# Mutating an antibody Fv against a Burkholderiaceae cupin

The target is a cupin type-2 domain-containing protein from Burkholderiaceae.

Target sequence: MQLQTGNLFSPEGKRGGDERIDVLVTGQRLNVERIVSTGQASPEGFWYDDSRAEWVALLSGAAVLEFEEDSTLHEMRPGDYVLIEPHCRHRVAWTHEEEQTVWLAIYHER

Starting Fv, with heavy (H:) and light (L:) chains each numbered sequentially: VH: EVQLVQSGAEVKKPGSSVKVSCKASGYTFTSYSISWVRQAPGQGLEWMGEINAYNGKTYYAQKFQGRVTITADESTSTAYMELSSLRSEDTAVYYCARIDYSSKHAPYWGQGTLVTVSS VL: NFMLTQPHSVSESPGKTVTISCTRSSGSFISIFLQWYQQRPGSAPTTVIYRAKKRPSGVPDRFSGSIDSSSNSASLTISGLKTEDEADYYCQSFDLSNFHLVFGGGTKLTVL

The two are predicted to dock like this:
């Protein structure tokens, strides 16, 4: 039996450039990702629009999400999570510029 | 050209109400919020409240809760601020400002409306 | 909720550099919500810096903004100071939890 273990706060991330995305679990109807932001934010005019539902938790750092419908801003602090329904357009407005922001994202089909 | 044009100065008695208008032009009215900010003589800027012109939702500073009502009329691209139960300390210049949803930046301000409350 | 504290006044000579501070009482600055406004007597405020360090079109590059996390303070820096820079300056941020715009108390800049 092989145990697959790890630590979500591991400092092994690539510095600078794009967000680091580590795929932790790949299933038929489910994907689990660790995402590390170091100040990246969505470009102006960019909106995520995914056919899957996304449950995402912020484990460390800080961020602000923006939802296109109703122009809603949502602050993310450690321990906060949000369930984003399919095709709910959203973007990352800001991530902390001096701390790593670690996200755990679960994409699933209903 | 973006413009916010406010109604003219008013002289009011204590205990009365005032309603200031702010007519917007040069942009899509429902794409931005309108905030109201006042400034008493020789004093700083004081946020009063805001209306989201897209969905009509309002937000008020706690100091003004219960006395201020902010509305918007999309058909005329006009926002209104009504302040009731006026006191002498409400004497101020009242500004409207267009607010970018994403940053809460106010790049455009009305010219200001002086409201004087005196007995 | 939080407060933004600015010095009441600052002064400096033409050609020099001045820095105006804005200290946040609790929680960290979120750079996208940080603005600086200039106000001359009898006029509405105008933006000199938005989103912590961006300049609107027409604002000279001698105006700059920064955030210092260690002191939880934002700064507006004006280099090459000119007499026309004499005005009141306000920092502004946003309390997302309470949905409040927050203004600093303002700083009168005198150019001697």
């Amino acid at each position: 039996m092989q145990l697959q273990t790890g630590n979500l706060f591991s400092p092994e991330g690539k510095r600078g450039g794009d967000e680091r995305i580590d795929v932790l679990v790949t299933g038929q109807r489910l994907n689990v990702e660790r995402i590390v932001s170091t100040g990246q934010a969505s470009p102006e005019g960019f909106w995520y629009d995914d056919s899957r539902a996304e449950w995402v938790a912020l484990l460390s750092g800080a961020a602000v999400l923006e939802f296109e419908e109703d122009s809603t801003l949502h602050e993310m602090r450690p321990g906060d999570y949000v369930l984003i329904e399919p095709h709910c357009r959203h973007r990352v407005a800001w991530t902390h510029e001096e701390e790593q922001t670690v996200w755990l994202a679960i994409y699933h089909e209903r | 050209e973006v413009q916010l044009v406010q109604s003219g100065a008013e002289v009011k008695k204590p205990g009365s109400s005032v309603k200031v208008s702010c007519k917007a032009s040069g942009y899509t009215f429902t794409s931005y919020s309108i905030s109201w900010v006042r400034q008493a003589p020789g004093q700083g800027l004081e946020w009063m409240g805001e209306i989201n012109a897209y969905n009509g939702k309002t937000y008020y500073a706690q100091k003004f809760q219960g006395r201020v009502t902010i509305t918007a009329d999309e058909s005329t691209s006009t926002a209104y601020m009504e302040l009731s139960s006026l006191r002498s300390e409400d004497t101020a210049v009242y500004y409207c400002a267009r607010i970018d949803y994403s940053s809460k930046h106010a790049p455009y301000w009305g010219q200001g409306t002086l409201v004087t409350v005196s007995s | 909720n939080f407060m933004l504290t600015q010095p009441h006044s600052v002064s400096e000579s033409p050609g020099k550099t001045v820095t105006i501070s804005c200290t946040r009482s609790s929680g960290s600055f979120i750079s996208i919500f940080l603005q600086w406004y200039q106000q001359r007597p009898g006029s509405a405020p105008t933006t000199v810096i938005y989103r912590a360090k961006k300049r609107p079109s027409g604002v000279p590059d001698r105006f700059s903004g920064s955030i210092d996390s260690s002191s939880n303070s934002a700064s507006l820096t004006i280099s090459g100071l000119k007499t026309e820079d004499e005005a009141d300056y306000y920092c502004q941020s946003f309390d997302l939890s309470n949905f409040h715009l927050v203004f600093g108390g303002g700083t009168k800049l005198t150019v001697l």

All structures and binding effects described here are predicted by computation, and none has been measured.

## Candidate 1

Q: What does H:Y101->L, in CDR-H3, do to the starting design?

A: It is predicted to be tolerated, and the starting design remains the running best. Tyrosine and leucine both rest against target S71, so this contact seems to need neither the ring nor its hydroxyl.

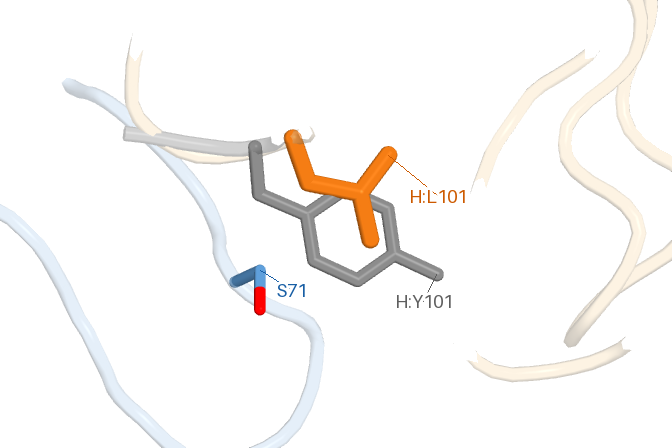
H:Y101->L beside target S71, with the old side chain gray, the new one orange and target residues blue. Only one of the repeated predictions is pictured each time, with dashes for its possible hydrogen bonds; the text goes by what most predictions agree on, which may be fewer bonds.

## Candidate 2

Q: How does L:I32->L, in CDR-L1, fare?

A: Predicted affinity is about the same, and isoleucine stays. Both isomers lie against A93 and W94 on a target strand, suggesting that a hydrophobic side chain of this size fits with either branching pattern.

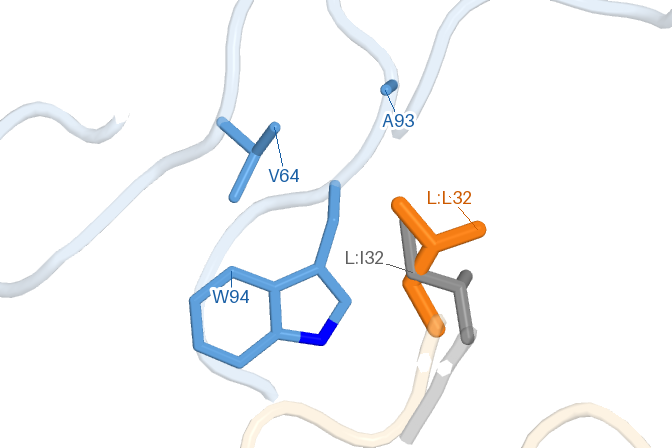
L:I32->L with target V64, A93 and W94.

## Candidate 3

Q: What follows from L:S97->P in CDR-L3?

A: Predicted binding hardly changes, and the mutation is not kept. Serine grazes target E75 and R77, proline only E75. Elsewhere, H:N52 gains a hydrogen bond to the backbone of target D70 while H:S102 loses its bond to target E66, changes that may offset each other.

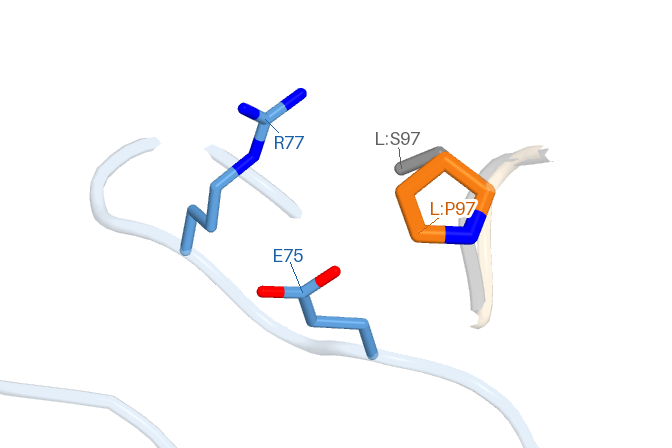
L:S97->P near target E75 and R77.

## Candidate 4

Q: What is the effect of L:I32->N?

A: Predicted affinity falls sharply. Isoleucine covers target A93 and W94, whereas the asparagine variant cannot be placed reliably on the target. A polar amide is probably a poor partner for a methyl group and an indole ring.

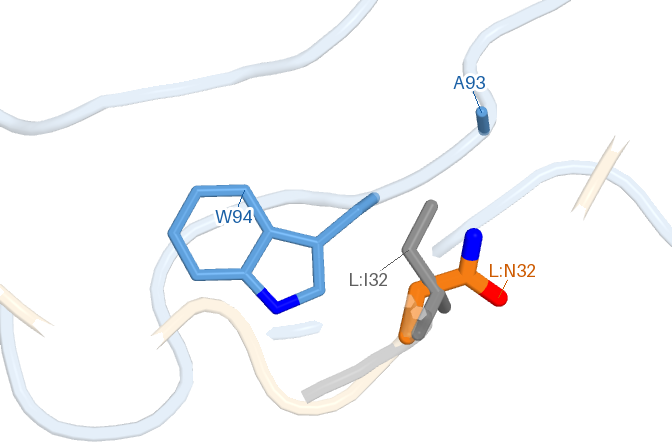
L:I32->N laid onto the earlier design's pose, with target A93 and W94.

## Candidate 5

Q: And L:I32->V?

A: This is a large predicted loss, with no dependable bound arrangement. Valine is hydrophobic but one carbon smaller than isoleucine. Since leucine serves here, the position appears to need enough reach to meet target A93 and W94, as well as nonpolar character.

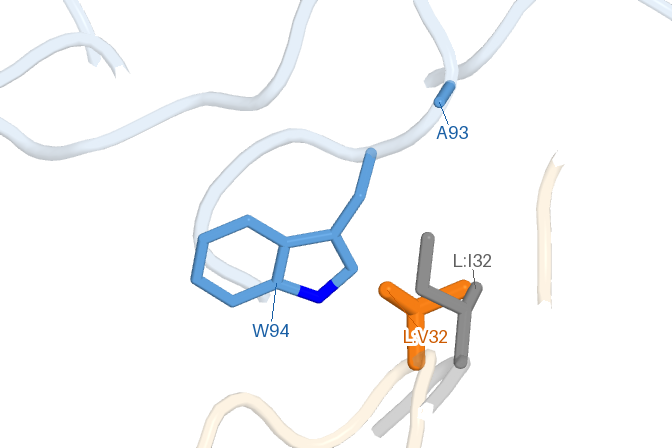
L:I32->V beside target A93 and W94.

## Candidate 6

Q: How does L:I32->P compare with the running best?

A: It is predicted to be severely damaging, so isoleucine remains. No convincing complex emerges. Proline's ring folds back onto the backbone, so it may fall short of target A93 and W94, and it could also distort CDR-L1.

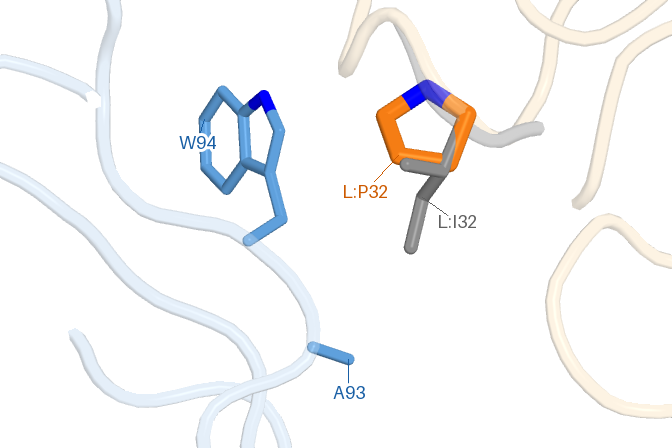
L:I32->P overlaid on the earlier design's pose, near target A93 and W94.

## Candidate 7

Q: What happens with L:L96->V in CDR-L3?

A: Predicted affinity rises, and this candidate becomes the running best. Leucine and valine both sit against the target strand residues L73, H74 and E75, so the contacts alone do not explain the gain. The compact, beta-branched valine may fit the strand more neatly or steady its own loop.

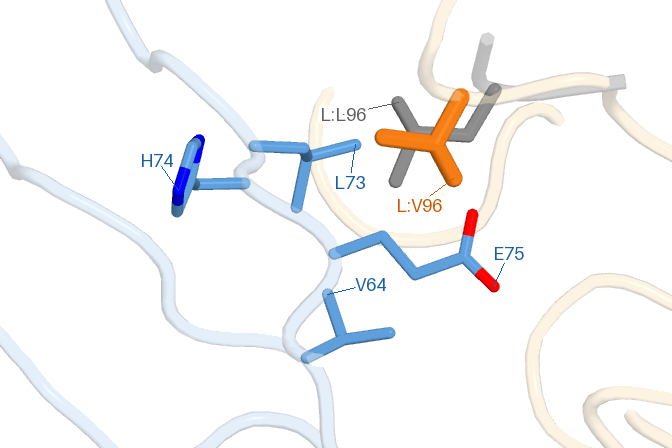
L:L96->V with target V64, L73, H74 and E75.

## Candidate 8

Q: What does L:V96->F do at the same position?

A: It is predicted to weaken binding, and valine stays. Phenylalanine still meets target L73 and E75 and now reaches V64, but it gives up H74. The ring may be too bulky to lie along the strand as valine does.

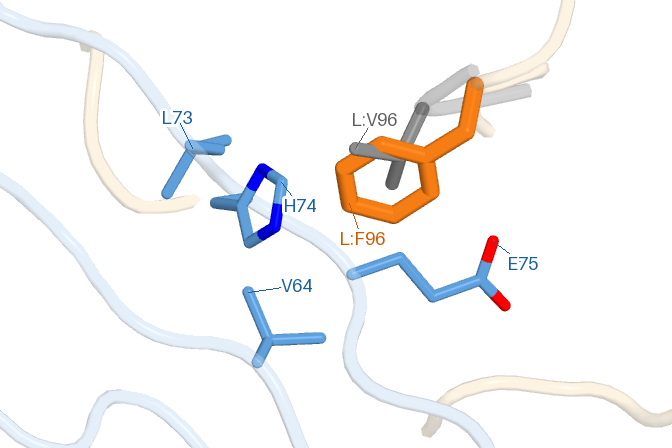
L:V96->F among target V64, L73, H74 and E75.

## Candidate 9

Q: How does H:N52->K, in CDR-H2, turn out?

A: A steep predicted loss rules it out. Asparagine only brushes target D70, and the lysine variant has no trustworthy placement. Lysine could in principle pair with aspartate, but its long side chain may lack room here.

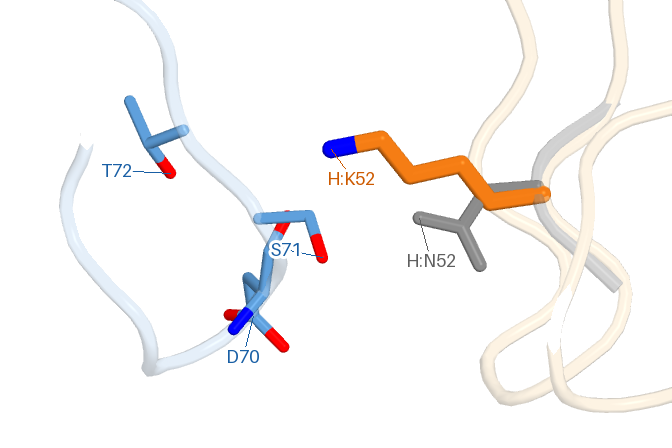
H:N52->K laid onto the earlier design's pose, with target D70, S71 and T72.

## Candidate 10

Q: What about L:V96->M?

A: Methionine is predicted to diminish binding and is not kept. It retains valine's contacts with target L73, H74 and E75 and adds V64, so touching more residues is not enough. Leucine, phenylalanine and methionine all trail valine, which suggests a preference for a compact side chain.

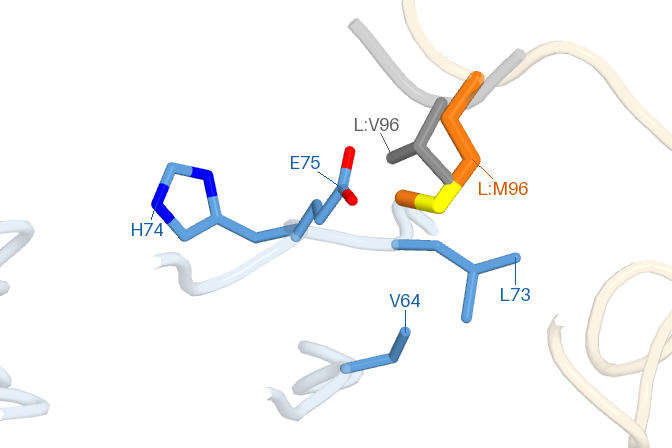
L:V96->M alongside target V64, L73, H74 and E75.

## Candidate 11

Q: What comes of L:I30->Y in CDR-L1?

A: Predicted affinity falls far below that of the running best. Isoleucine nestles against target V64 and W94, while the tyrosine variant's position on the target is uncertain. A large ring with a polar tip may crowd this hydrophobic patch.

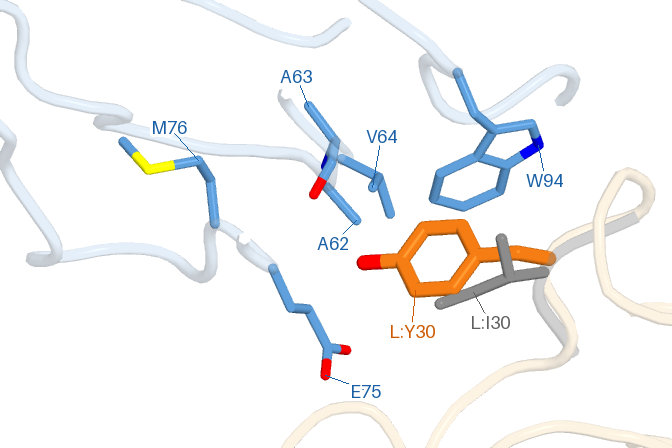
L:I30->Y overlaid on the earlier design's pose, with target A62, A63, V64, E75, M76 and W94.

## Candidate 12

Q: How does L:I30->Q fare?

A: It is predicted to weaken binding greatly, and isoleucine stays. No reliable complex is modelled, and glutamine's amide probably substitutes poorly for hydrocarbon against target V64 and W94. Both replacements are longer and more polar than isoleucine, so shape and polarity cannot be separated.

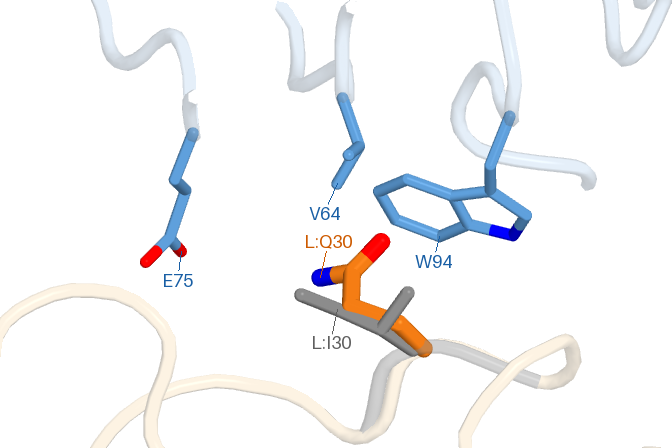
L:I30->Q laid onto the earlier design's pose, near target V64, E75 and W94.

## Candidate 13

Q: What is the result of H:S102->F in CDR-H3?

A: The mutation brings a large predicted loss and is dropped. Serine hydrogen-bonds to target E66, and the variant finds no well-defined pose. Candidate 3 loses that bond with little net effect, so the likelier problem is a bulky, nonpolar ring in a polar spot.

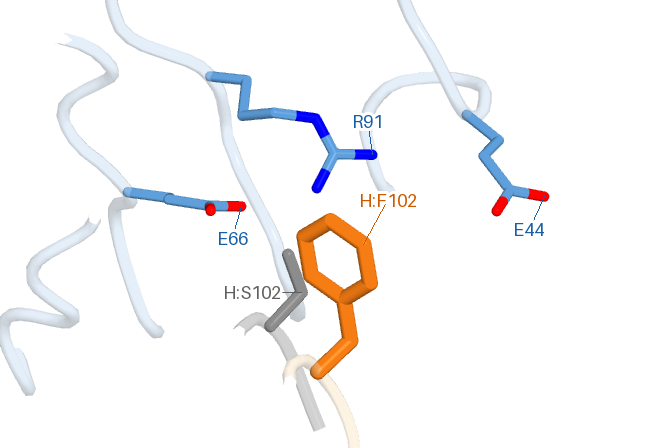
H:S102->F with target E44, E66 and R91.

## Candidate 14

Q: What does L:F33->W, in CDR-L1, change?

A: Predicted affinity falls, so phenylalanine stays. It lies against target V64 and L73, whereas tryptophan meets V64 and E75 and the binder shifts. H:N55 gains a hydrogen bond to target S71, and H:Y101 bonds to that residue's backbone and contacts target L73. However, H:S102 loses its bond to target E66, L:S31 its bond to target W94, and L:I30 its contact with target V64. The larger ring seems to push the interface into a less favorable arrangement.

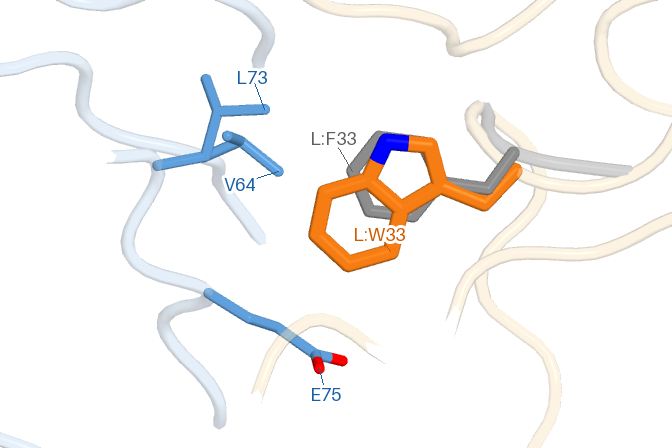
L:F33->W with target V64, L73 and E75, the old binder laid onto the new pose.

## Candidate 15

Q: How does H:K104->I, in CDR-H3, compare?

A: It is predicted to diminish binding severely, and lysine remains. Lysine only skims target L73, yet the variant cannot be positioned with confidence. So slight a contact does not explain the result; the charge or flexibility of lysine may matter to the loop.

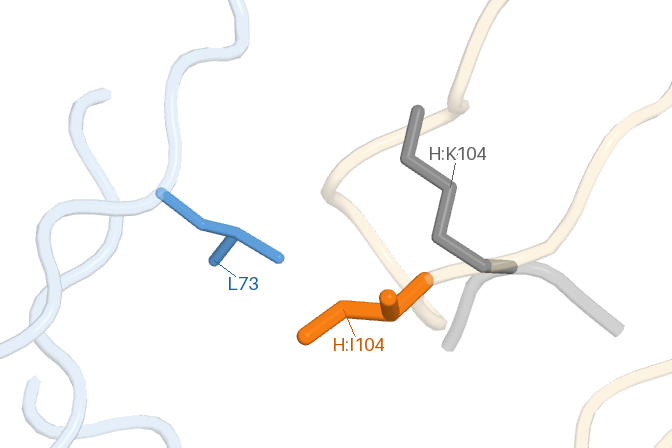
H:K104->I next to target L73.

## Candidate 16

Q: What happens with H:Y54->K in CDR-H2?

A: It is predicted to strengthen binding and joins L:L96->V in the running best. Tyrosine makes only glancing contact with target D70, while lysine hydrogen-bonds to target S71. H:N52 also gains a bond to the backbone of target D70, and L:R51 a salt bridge with target E44. A positive charge plausibly suits the target loop carrying E68 and D70, though the gain may be spread over several contacts.

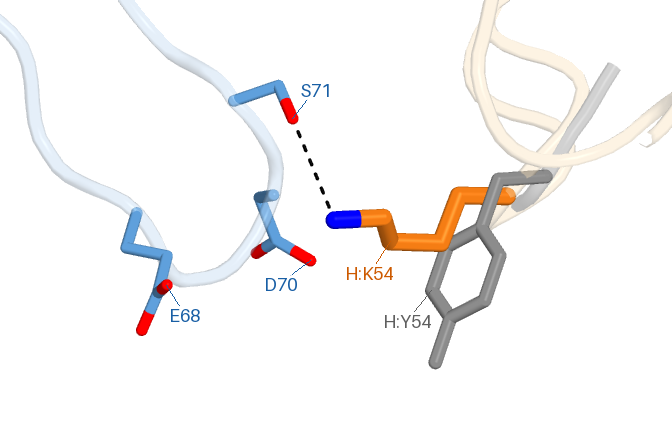
H:Y54->K with target E68, D70 and S71.

## Candidate 17

Q: What is the effect of H:H105->F in CDR-H3?

A: Predicted affinity holds roughly level, and the running best is unchanged. Neither side chain contacts the target consistently. The hydrogen bonds from H:N52 to the target D70 backbone and from H:K54 to target S71 disappear, hinting that the benefit of H:K54 does not rest on those bonds alone.

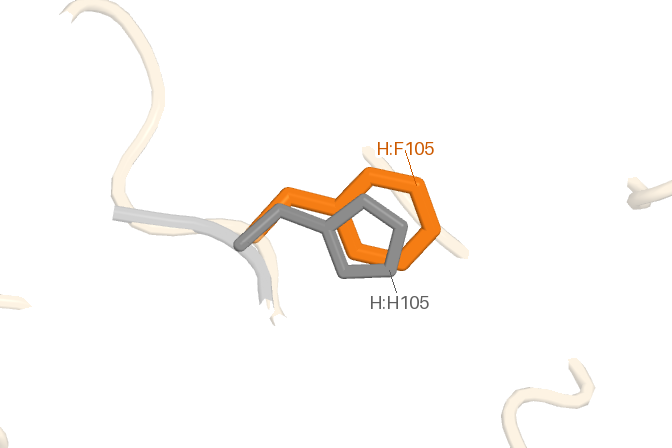
H:H105->F, with no target residue close enough to be drawn.

## The overall best design

The best design is candidate 16, which carries L:L96->V and H:Y54->K. Together they give a large predicted gain over the start, and the interface is modelled with moderate confidence.

Final sequence: VH: EVQLVQSGAEVKKPGSSVKVSCKASGYTFTSYSISWVRQAPGQGLEWMGEINAKNGKTYYAQKFQGRVTITADESTSTAYMELSSLRSEDTAVYYCARIDYSSKHAPYWGQGTLVTVSS VL: NFMLTQPHSVSESPGKTVTISCTRSSGSFISIFLQWYQQRPGSAPTTVIYRAKKRPSGVPDRFSGSIDSSSNSASLTISGLKTEDEADYYCQSFDVSNFHLVFGGGTKLTVL

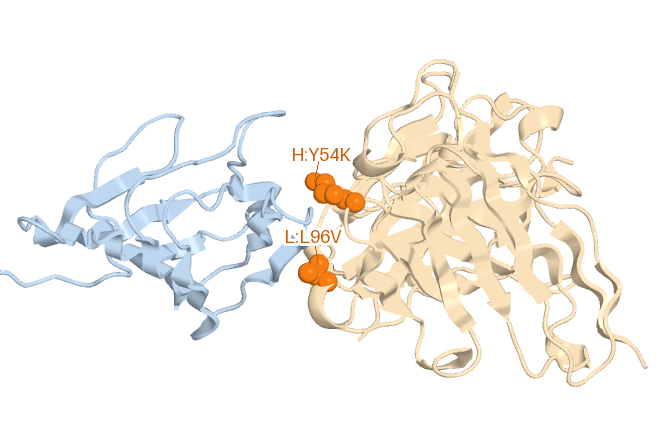
The whole final complex, with the target pale blue, the binder pale orange and the side chains from L:L96->V and H:Y54->K as orange spheres.

## What does this target want from a binder?

The predictions favor closely sized hydrophobic side chains against the target's strands, supplied mostly by the light chain. L:I30 covers target V64 and W94. Isoleucine or leucine at L:32 reaches target A93 and W94. L:F33 spans target V64 and L73, and compact L:V96 follows target L73, H74 and E75. L:F94 and H:K104 also rest on target L73 in the final model.

Around this core, they favor polar partners for a largely acidic rim: lysine at H:54 by target S71, asparagine at H:52 by target D70, and a small serine at H:102 by target E66. Further modelled hydrogen bonds join H:N55 to target D70, L:S31 to target W94 and E97, framework L:S69 to target E98, and L:S97 to target R77, while L:R51 pairs with target E44. Of these further positions, only L:97 is tested, and it tolerates proline in the starting design.

The predictions disfavor shorter or polar residues at L:32, longer and more polar ones at L:30, and extra bulk at L:33, L:96 or H:102. They also argue against lysine at H:52 and isoleucine at H:104, even though the original side chains there initially make only faint contact with the target.